The target is an acylphosphatase from unclassified Elusimicrobiota.

Target sequence: MRLSFRISGRVQGVGYRWFVKEAAAKHAVAGWVRNALDGAVEGEAQGGVPALDSFLKEIKSGHPWAEVQEAETQEMLDSQTAEKDFHIKPTA

Starting binder sequence: DEEREYVLRAAREEPFFRRKFEEFLRILEEKKRRREAALGRPETPAEAEEAVREFFKMFYLLILDELQERAERQ

The two are predicted to dock like this:
């Protein structure tokens, strides 16, 4: 399963992307994350459904210095791409 | 510990991390106020120590995140 995510709130400037990368490794989730120019953090995550659920739960509430206001996710139905790991992409 | 020393060195040597360190100190103070209000009592010494450990851990993640972004801009 692959999904896109977008996290709004005080999520930039607090080490959130590295936190997300560590959470992805912990739960065996592949994909990517980046800062968006509007202040949100966004990315794509791929893995088993239980792993993705645990990953999303952790990034929504597990960073004690981030203030997540909104978390949007959407399933990506046509994805065939499988990253082998999770990486940080440049701000866009 | 090694993480704490790394954080203090970065904050001392780099203006960007020094400004972020000052911001994080203000956040630490605000988190203390919120926590004490929610508890209805002052924090204990053990709780204060844990908050300081969390502070250094979170700042360490900020450093790694910023260095990663700088590497990607090259």
């Amino acid at each position: 399963m692959r999904l896109s995510f977008r996290i709004s709130g005080r999520v930039q400037g607090v080490g959130y992307r590295w936190f997300v990368k560590e959470a992805a490794a912990k739960h065996a989730v592949a994909g990517w994350v980046r800062n968006a120019l509007d202040g949100a953090v966004e990315g794509e995550a791929q893995g088993g459904v239980p792993a993705l659920d645990s990953f999303l739960k952790e990034i929504k509430s597990g960073h004690p210095w981030a203030e997540v206001q909104e978390a949007e996710t959407q399933e990506m139905l046509d994805s065939q791409t499988a990253e082998k790991d999770f990486h940080i992409k440049p701000t866009a | 510990d090694e993480e704490r020393e790394y954080v203090l060195r970065a904050a001392r040597e780099e203006p960007f991390f020094r400004r972020k360190f000052e911001e994080f100190l203000r956040i630490l103070e605000e988190k203390k106020r919120r926590r004490e209000a929610a508890l209805g009592r002052p924090e204990t010494p053990a709780e204060a120590e844990e908050a300081v450990r969390e502070f250094f851990k979170m700042f360490y993640l900020l450093i790694l995140d910023e260095l990663q972004e700088r590497a990607e801009r090259q």

All structures and outcomes described here are computational predictions, and none has been measured in the laboratory.

The first design makes the substitution K31→Q in helix 2 of the binder, where the lysine hydrogen-bonds to the backbone of target P64 and rests against target W65. It ranks better and becomes the template, the design on which further substitutions are made. Glutamine keeps only the hydrogen bond. Nearby, binder I27 and L28 leave target W65 and binder R34 loses its salt bridge to target E67, while binder M58, F59 and L61 in helix 3 gain contact with target F19, W65 and E22, respectively. The shorter, neutral side chain may let helix 3 settle more closely.

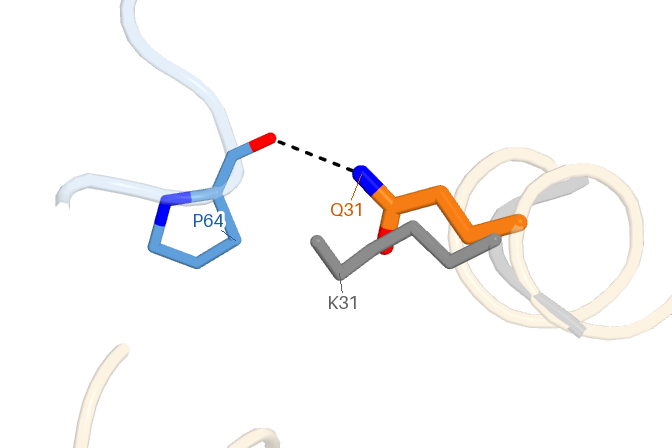
K31→Q beside target P64, with the old binder laid onto the new pose, the old side chain in gray, the new one in orange and the target in blue. Here and below, any dashes link polar atoms that lie close in one sampled model; only those that persist from model to model count as bonds in the text.

Q31→I + F55→W + M58→I replaces that glutamine along with F55, which touches target W65, and M58, which lies against target F19, H63, P64 and W65. The predicted effect is negative, and the template stands. No reliable pose emerges, but isoleucine has no side-chain hydrogen-bond donor, and the bulkier or branched replacements may fit poorly around target W65.

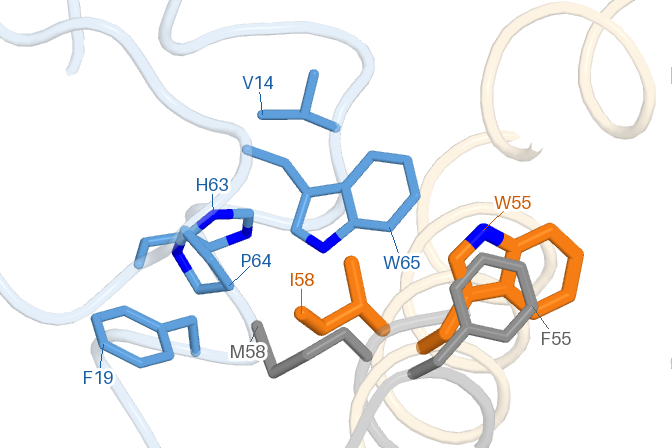
M58→I and F55→W, with target V14, F19, H63, P64 and W65.

In F16→Y + Q68→D, the phenylalanine has no lasting contact with the target, whereas the glutamine hydrogen-bonds to target W18 and touches target I88. The modelled interaction gets stronger, and both substitutions are kept. Binder Y16 stays off the interface, D68 retains only the bond to W18, and a hydrogen bond to target T91 now comes from binder E72 instead of E69. A short carboxylate plausibly suits the indole NH of W18 and the positive charge of neighbouring target R17, although the tyrosine may also contribute.

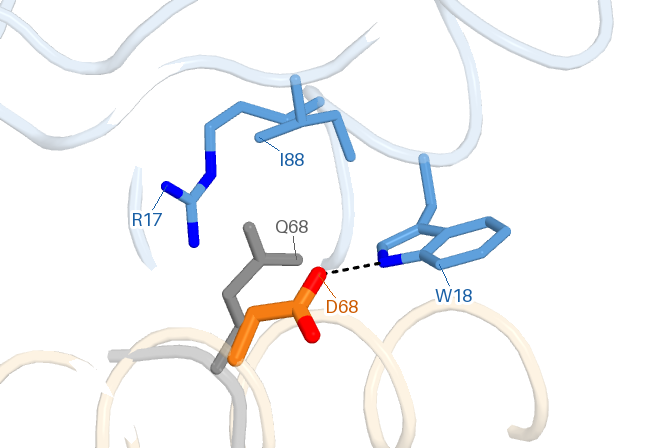
Q68→D, with target R17, W18 and I88.

K57→R + L61→Y + E69→L alters helix 3. Binder K57 forms a salt bridge with target E22, L61 contacts target W18, F19 and E22, and E69 pairs with target R17 and hydrogen-bonds to target N35. This design is predicted to bind more tightly and becomes the template. Binder R57 makes no steady contact and L69 merely leans on R17, but Y61 adds target G15 to the leucine's partners, and binder E54 meets target P64. The broad aromatic ring may outweigh the lost salt bridges, though its effect is not isolated.

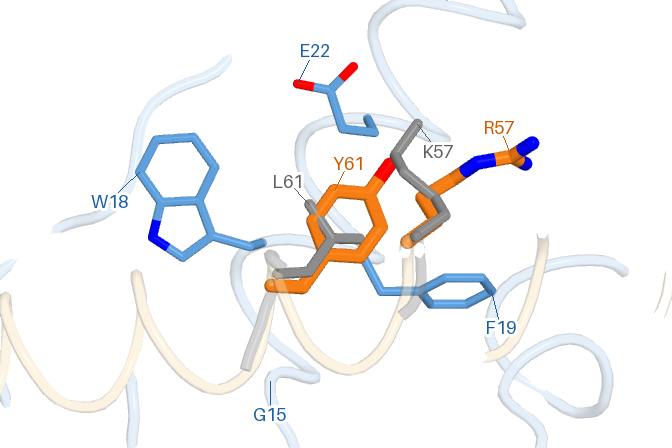
L61→Y and K57→R, with target G15, W18, F19 and E22.

E72→M replaces a glutamate that forms a salt bridge with target R17, touches target P90 and hydrogen-bonds to target T91. The design ranks worse and is set aside. Methionine only lies against T91, and among other shifts, binder Q31 loses its bond to target P64 and binder Y61 leaves target F19. This site probably rewards the charge and hydrogen bonding of a carboxylate.

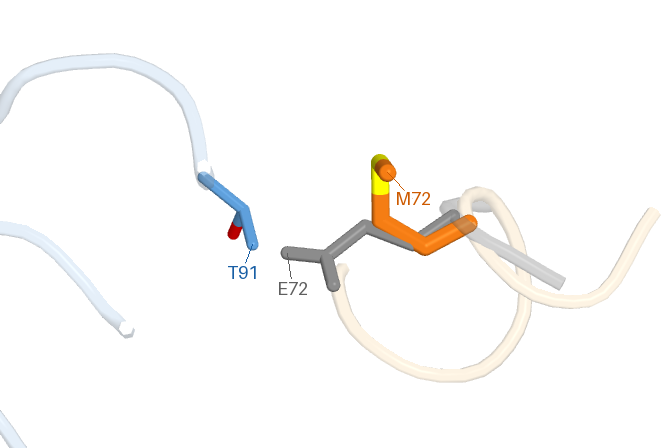
E72→M beside target T91, with the old binder laid onto the new pose.

M58→V + L64→R + D65→F changes the methionine at the target's H63–W65 loop, a leucine resting on target W18, and an aspartate that touches target G15 and holds target R17 through a salt bridge and a backbone hydrogen bond. The predicted effect is strongly negative, so the template is retained. The binder cannot be placed with confidence. Valine may be too short, and removing an acid while adding an arginine may be unfavourable so near R17.

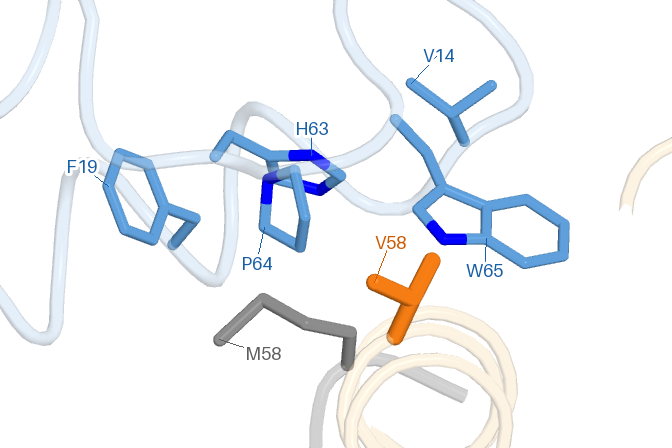
M58→V, with target V14, F19, H63, P64 and W65.

F55→M + D68→I involves two tryptophans of the target, since binder F55 contacts W65 and binder D68 hydrogen-bonds to W18. It ranks far worse and is not adopted. With the pose uncertain, the cause can only be inferred: the loss of aromatic packing, of the hydrogen bond, or of both.

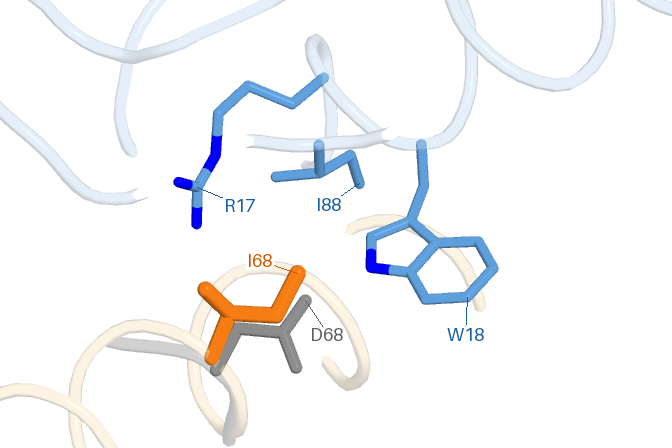
D68→I near target R17, W18 and I88, with the variant laid onto the earlier design's pose.

Y61→L + D68→Q restores two starting residues, replacing the tyrosine that spans target G15, W18, F19 and E22 and the aspartate bonded to W18. The design is predicted to bind much more weakly, and the template stays. Leucine no longer reaches G15, while glutamine keeps the W18 bond and regains target I88. That bond alone is apparently insufficient, which suggests that the ring at 61, the short acid at 68, or both are important.

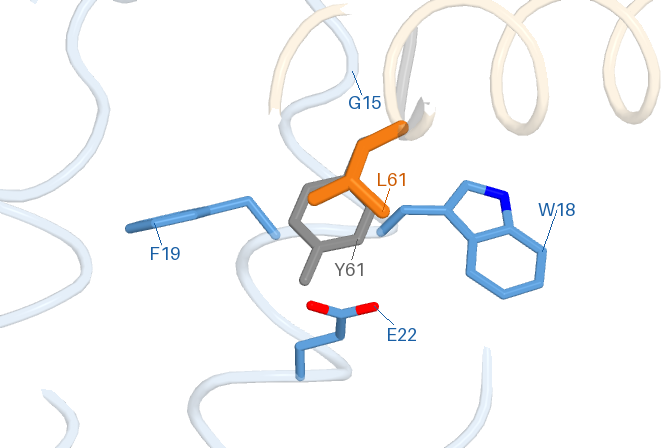
Y61→L, with target G15, W18, F19 and E22.

E22→P + A48→R changes binder residues in helices 2 and 3, neither of which regularly touches the target. The predicted effect is positive, and both enter the template. The new residues also remain off the interface, and the unchanged contacts do not explain the gain.

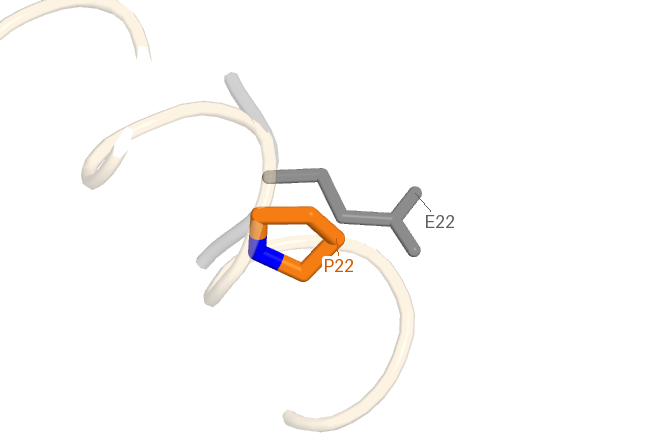
E22→P in the binder, with no target residue close enough to draw.

M58→Y + D68→I exchanges the methionine among target F19, H63, P64 and W65, together with the aspartate bonded to target W18. The modelled interaction gets much weaker, and neither substitution is kept. Tyrosine preserves the methionine's partners and adds a hydrogen bond to the backbone of target G62, while isoleucine lies against target W18 and I88 without a hydrogen bond. Extra contacts need not help: the lost carboxylate may cost more, or a rigid ring may fit position 58 less well than flexible methionine.

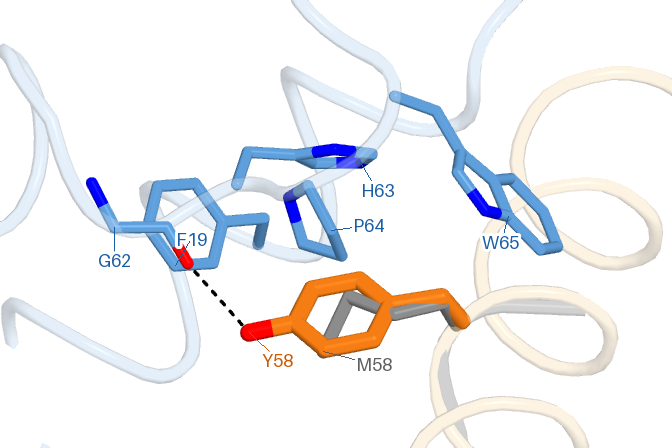
M58→Y, with target F19, G62, H63, P64 and W65.

E30→A trims a helix 2 glutamate that has no persistent target contact. The ranking is essentially unchanged, and the template keeps E30. Alanine finds no partner either, consistent with a side chain that matters little to the interface.

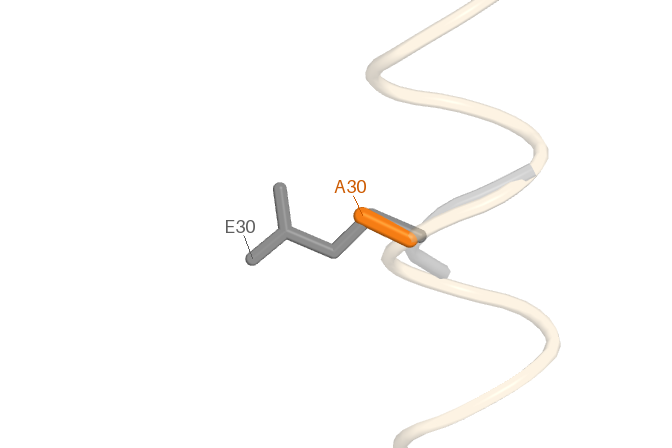
E30→A, with no target residue within drawing range.

D68→A + E72→Q neutralizes two binder acids, the first bonded to target W18 and the second engaging target R17, P90 and T91. Predicted binding is far weaker, so both acids stay. Alanine touches W18 without a hydrogen bond. Glutamine keeps P90 and bonds to the backbone of target I88, but loses R17 and T91. The likely lesson is that this end of the interface prefers negative charge.

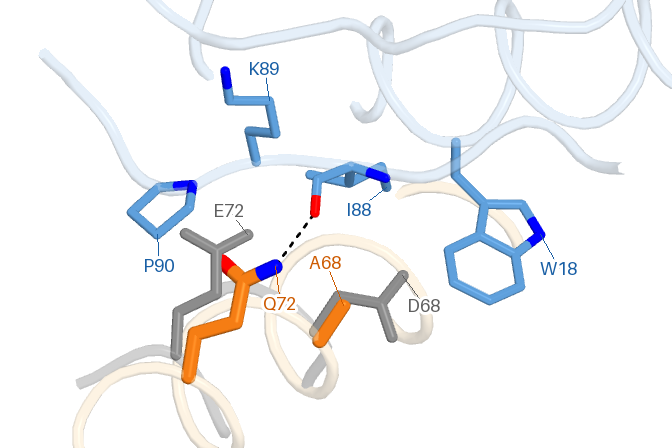
E72→Q and D68→A near target W18, I88, K89 and P90, with the old binder laid onto the new pose.

E14→N alters a binder loop residue with no stable contact to the target. This design ranks far worse and is dropped. Asparagine is likewise off the interface, and the only new contact, binder D65 lying against target R17, does not account for the result. An effect on the binder's fold or overall charge is possible.

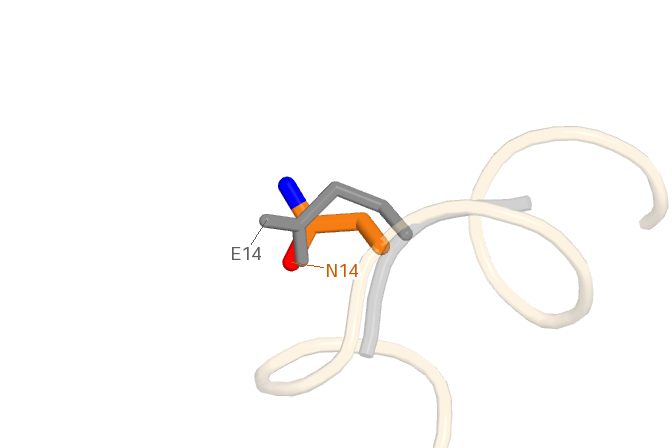
E14→N, with no target residue near enough to show.

In E54→V + L64→M + D65→W, the glutamate grazes target P64, the leucine contacts target W18, and the aspartate engages target G15 and R17. The predicted effect is large and negative, leaving the template as it is. No dependable pose is obtained. As with phenylalanine earlier, a large ring at binder position 65 removes the salt bridge and may crowd G15, although position 64 also changes in both designs.

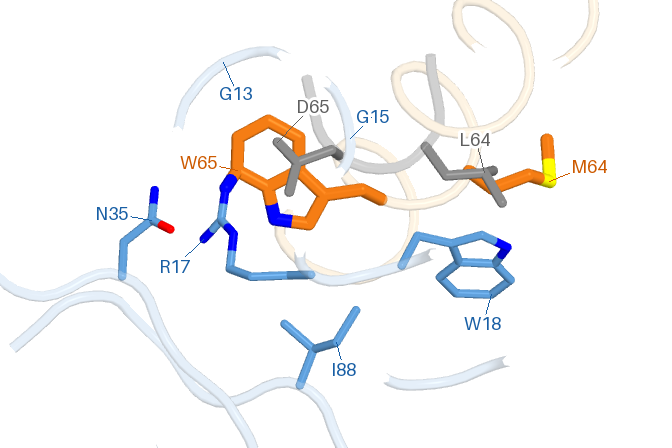
D65→W and L64→M, with target G13, G15, R17, W18, N35 and I88.

K32→A shortens a helix 2 lysine that does not steadily engage the target. The predicted effect is about neutral, and the lysine is retained. Alanine also makes no lasting contact, so this position appears tolerant despite adjoining binder Q31.

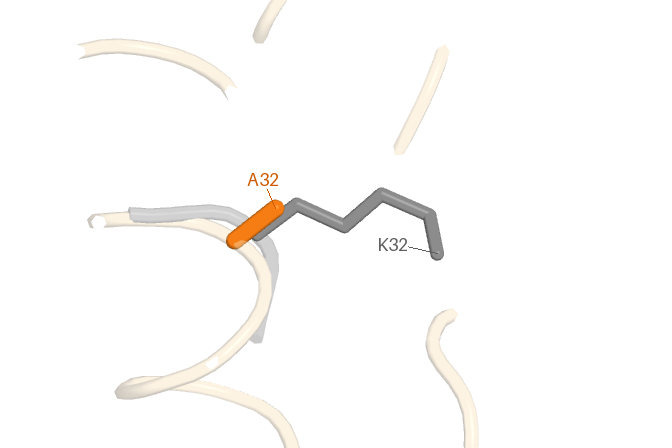
K32→A, with no target residue close enough to appear.

M58→Q + D68→E makes the residue facing target F19, H63, P64 and W65 polar and lengthens the acid bonded to target W18. The modelled interaction weakens sharply, and the design is discarded. Its pose is unresolved. An amide may suit the largely nonpolar patch poorly, or glutamate may carry its charge too far out.

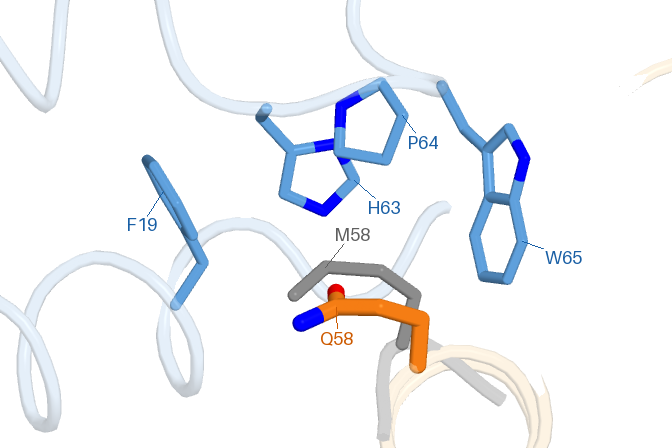
M58→Q, with target F19, H63, P64 and W65.

Y60→R replaces a helix 3 tyrosine that lacks a steady partner on the target. The design ranks better and becomes the template. Arginine makes no steady contact either, although the contact between binder L69 and target R17 reappears. Any benefit is presumably indirect.

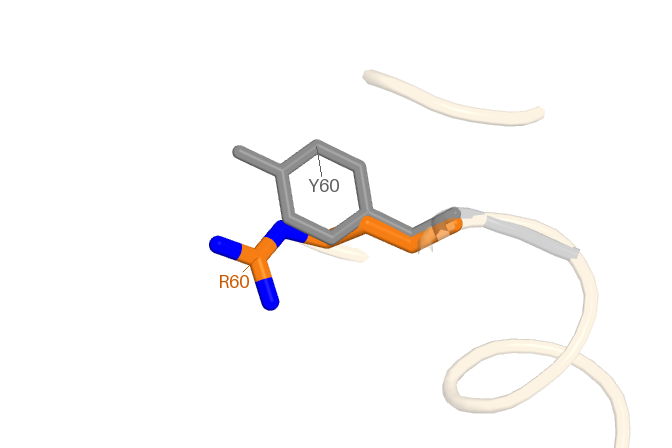
Y60→R, with no target residue near enough to draw.

The best design overall thus carries F16→Y + E22→P + K31→Q + A48→R + K57→R + Y60→R + L61→Y + Q68→D + E69→L. It ranks far better than the starting binder, and its interface is predicted with confidence.

Final binder sequence: DEEREYVLRAAREEPYFRRKFPEFLRILEEQKRRREAALGRPETPAEREEAVREFFRMFRYLILDELDLRAERQ

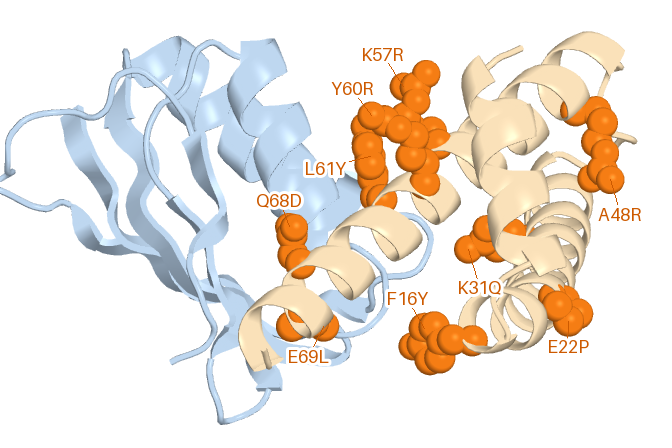
The whole final complex, with the target in pale blue, the binder in pale orange and the side chains that differ from the start as orange spheres.

The predictions favor a binder whose helix 3 offers a hydrophobic stretch followed by an acidic one. In the first, binder F55 and F59, joined by F24 from helix 2, gather around target W65, and flexible M58 reaches from target F19 to the H63–W65 loop. Binder Q31 supplies a neutral hydrogen-bond donor to the backbone of target P64. In the middle, the aromatic ring of binder Y61 covers target G15, W18, F19 and E22, with binder L62 on target V14 and binder L64 on target W18. In the acidic stretch, short aspartates at 65 and 68 engage target R17 and W18, respectively, and a glutamate at 72 links target R17 and T91.

The predictions disfavor a hydrophobic methionine at binder position 72, as well as designs that put large rings at 65 or replace F55, M58, Y61 or D68, although the evidence for these latter positions comes only from combined substitutions. Positions off the interface also call for care: binder E30 and K32 each tolerate alanine, yet E14→N carries a large predicted cost.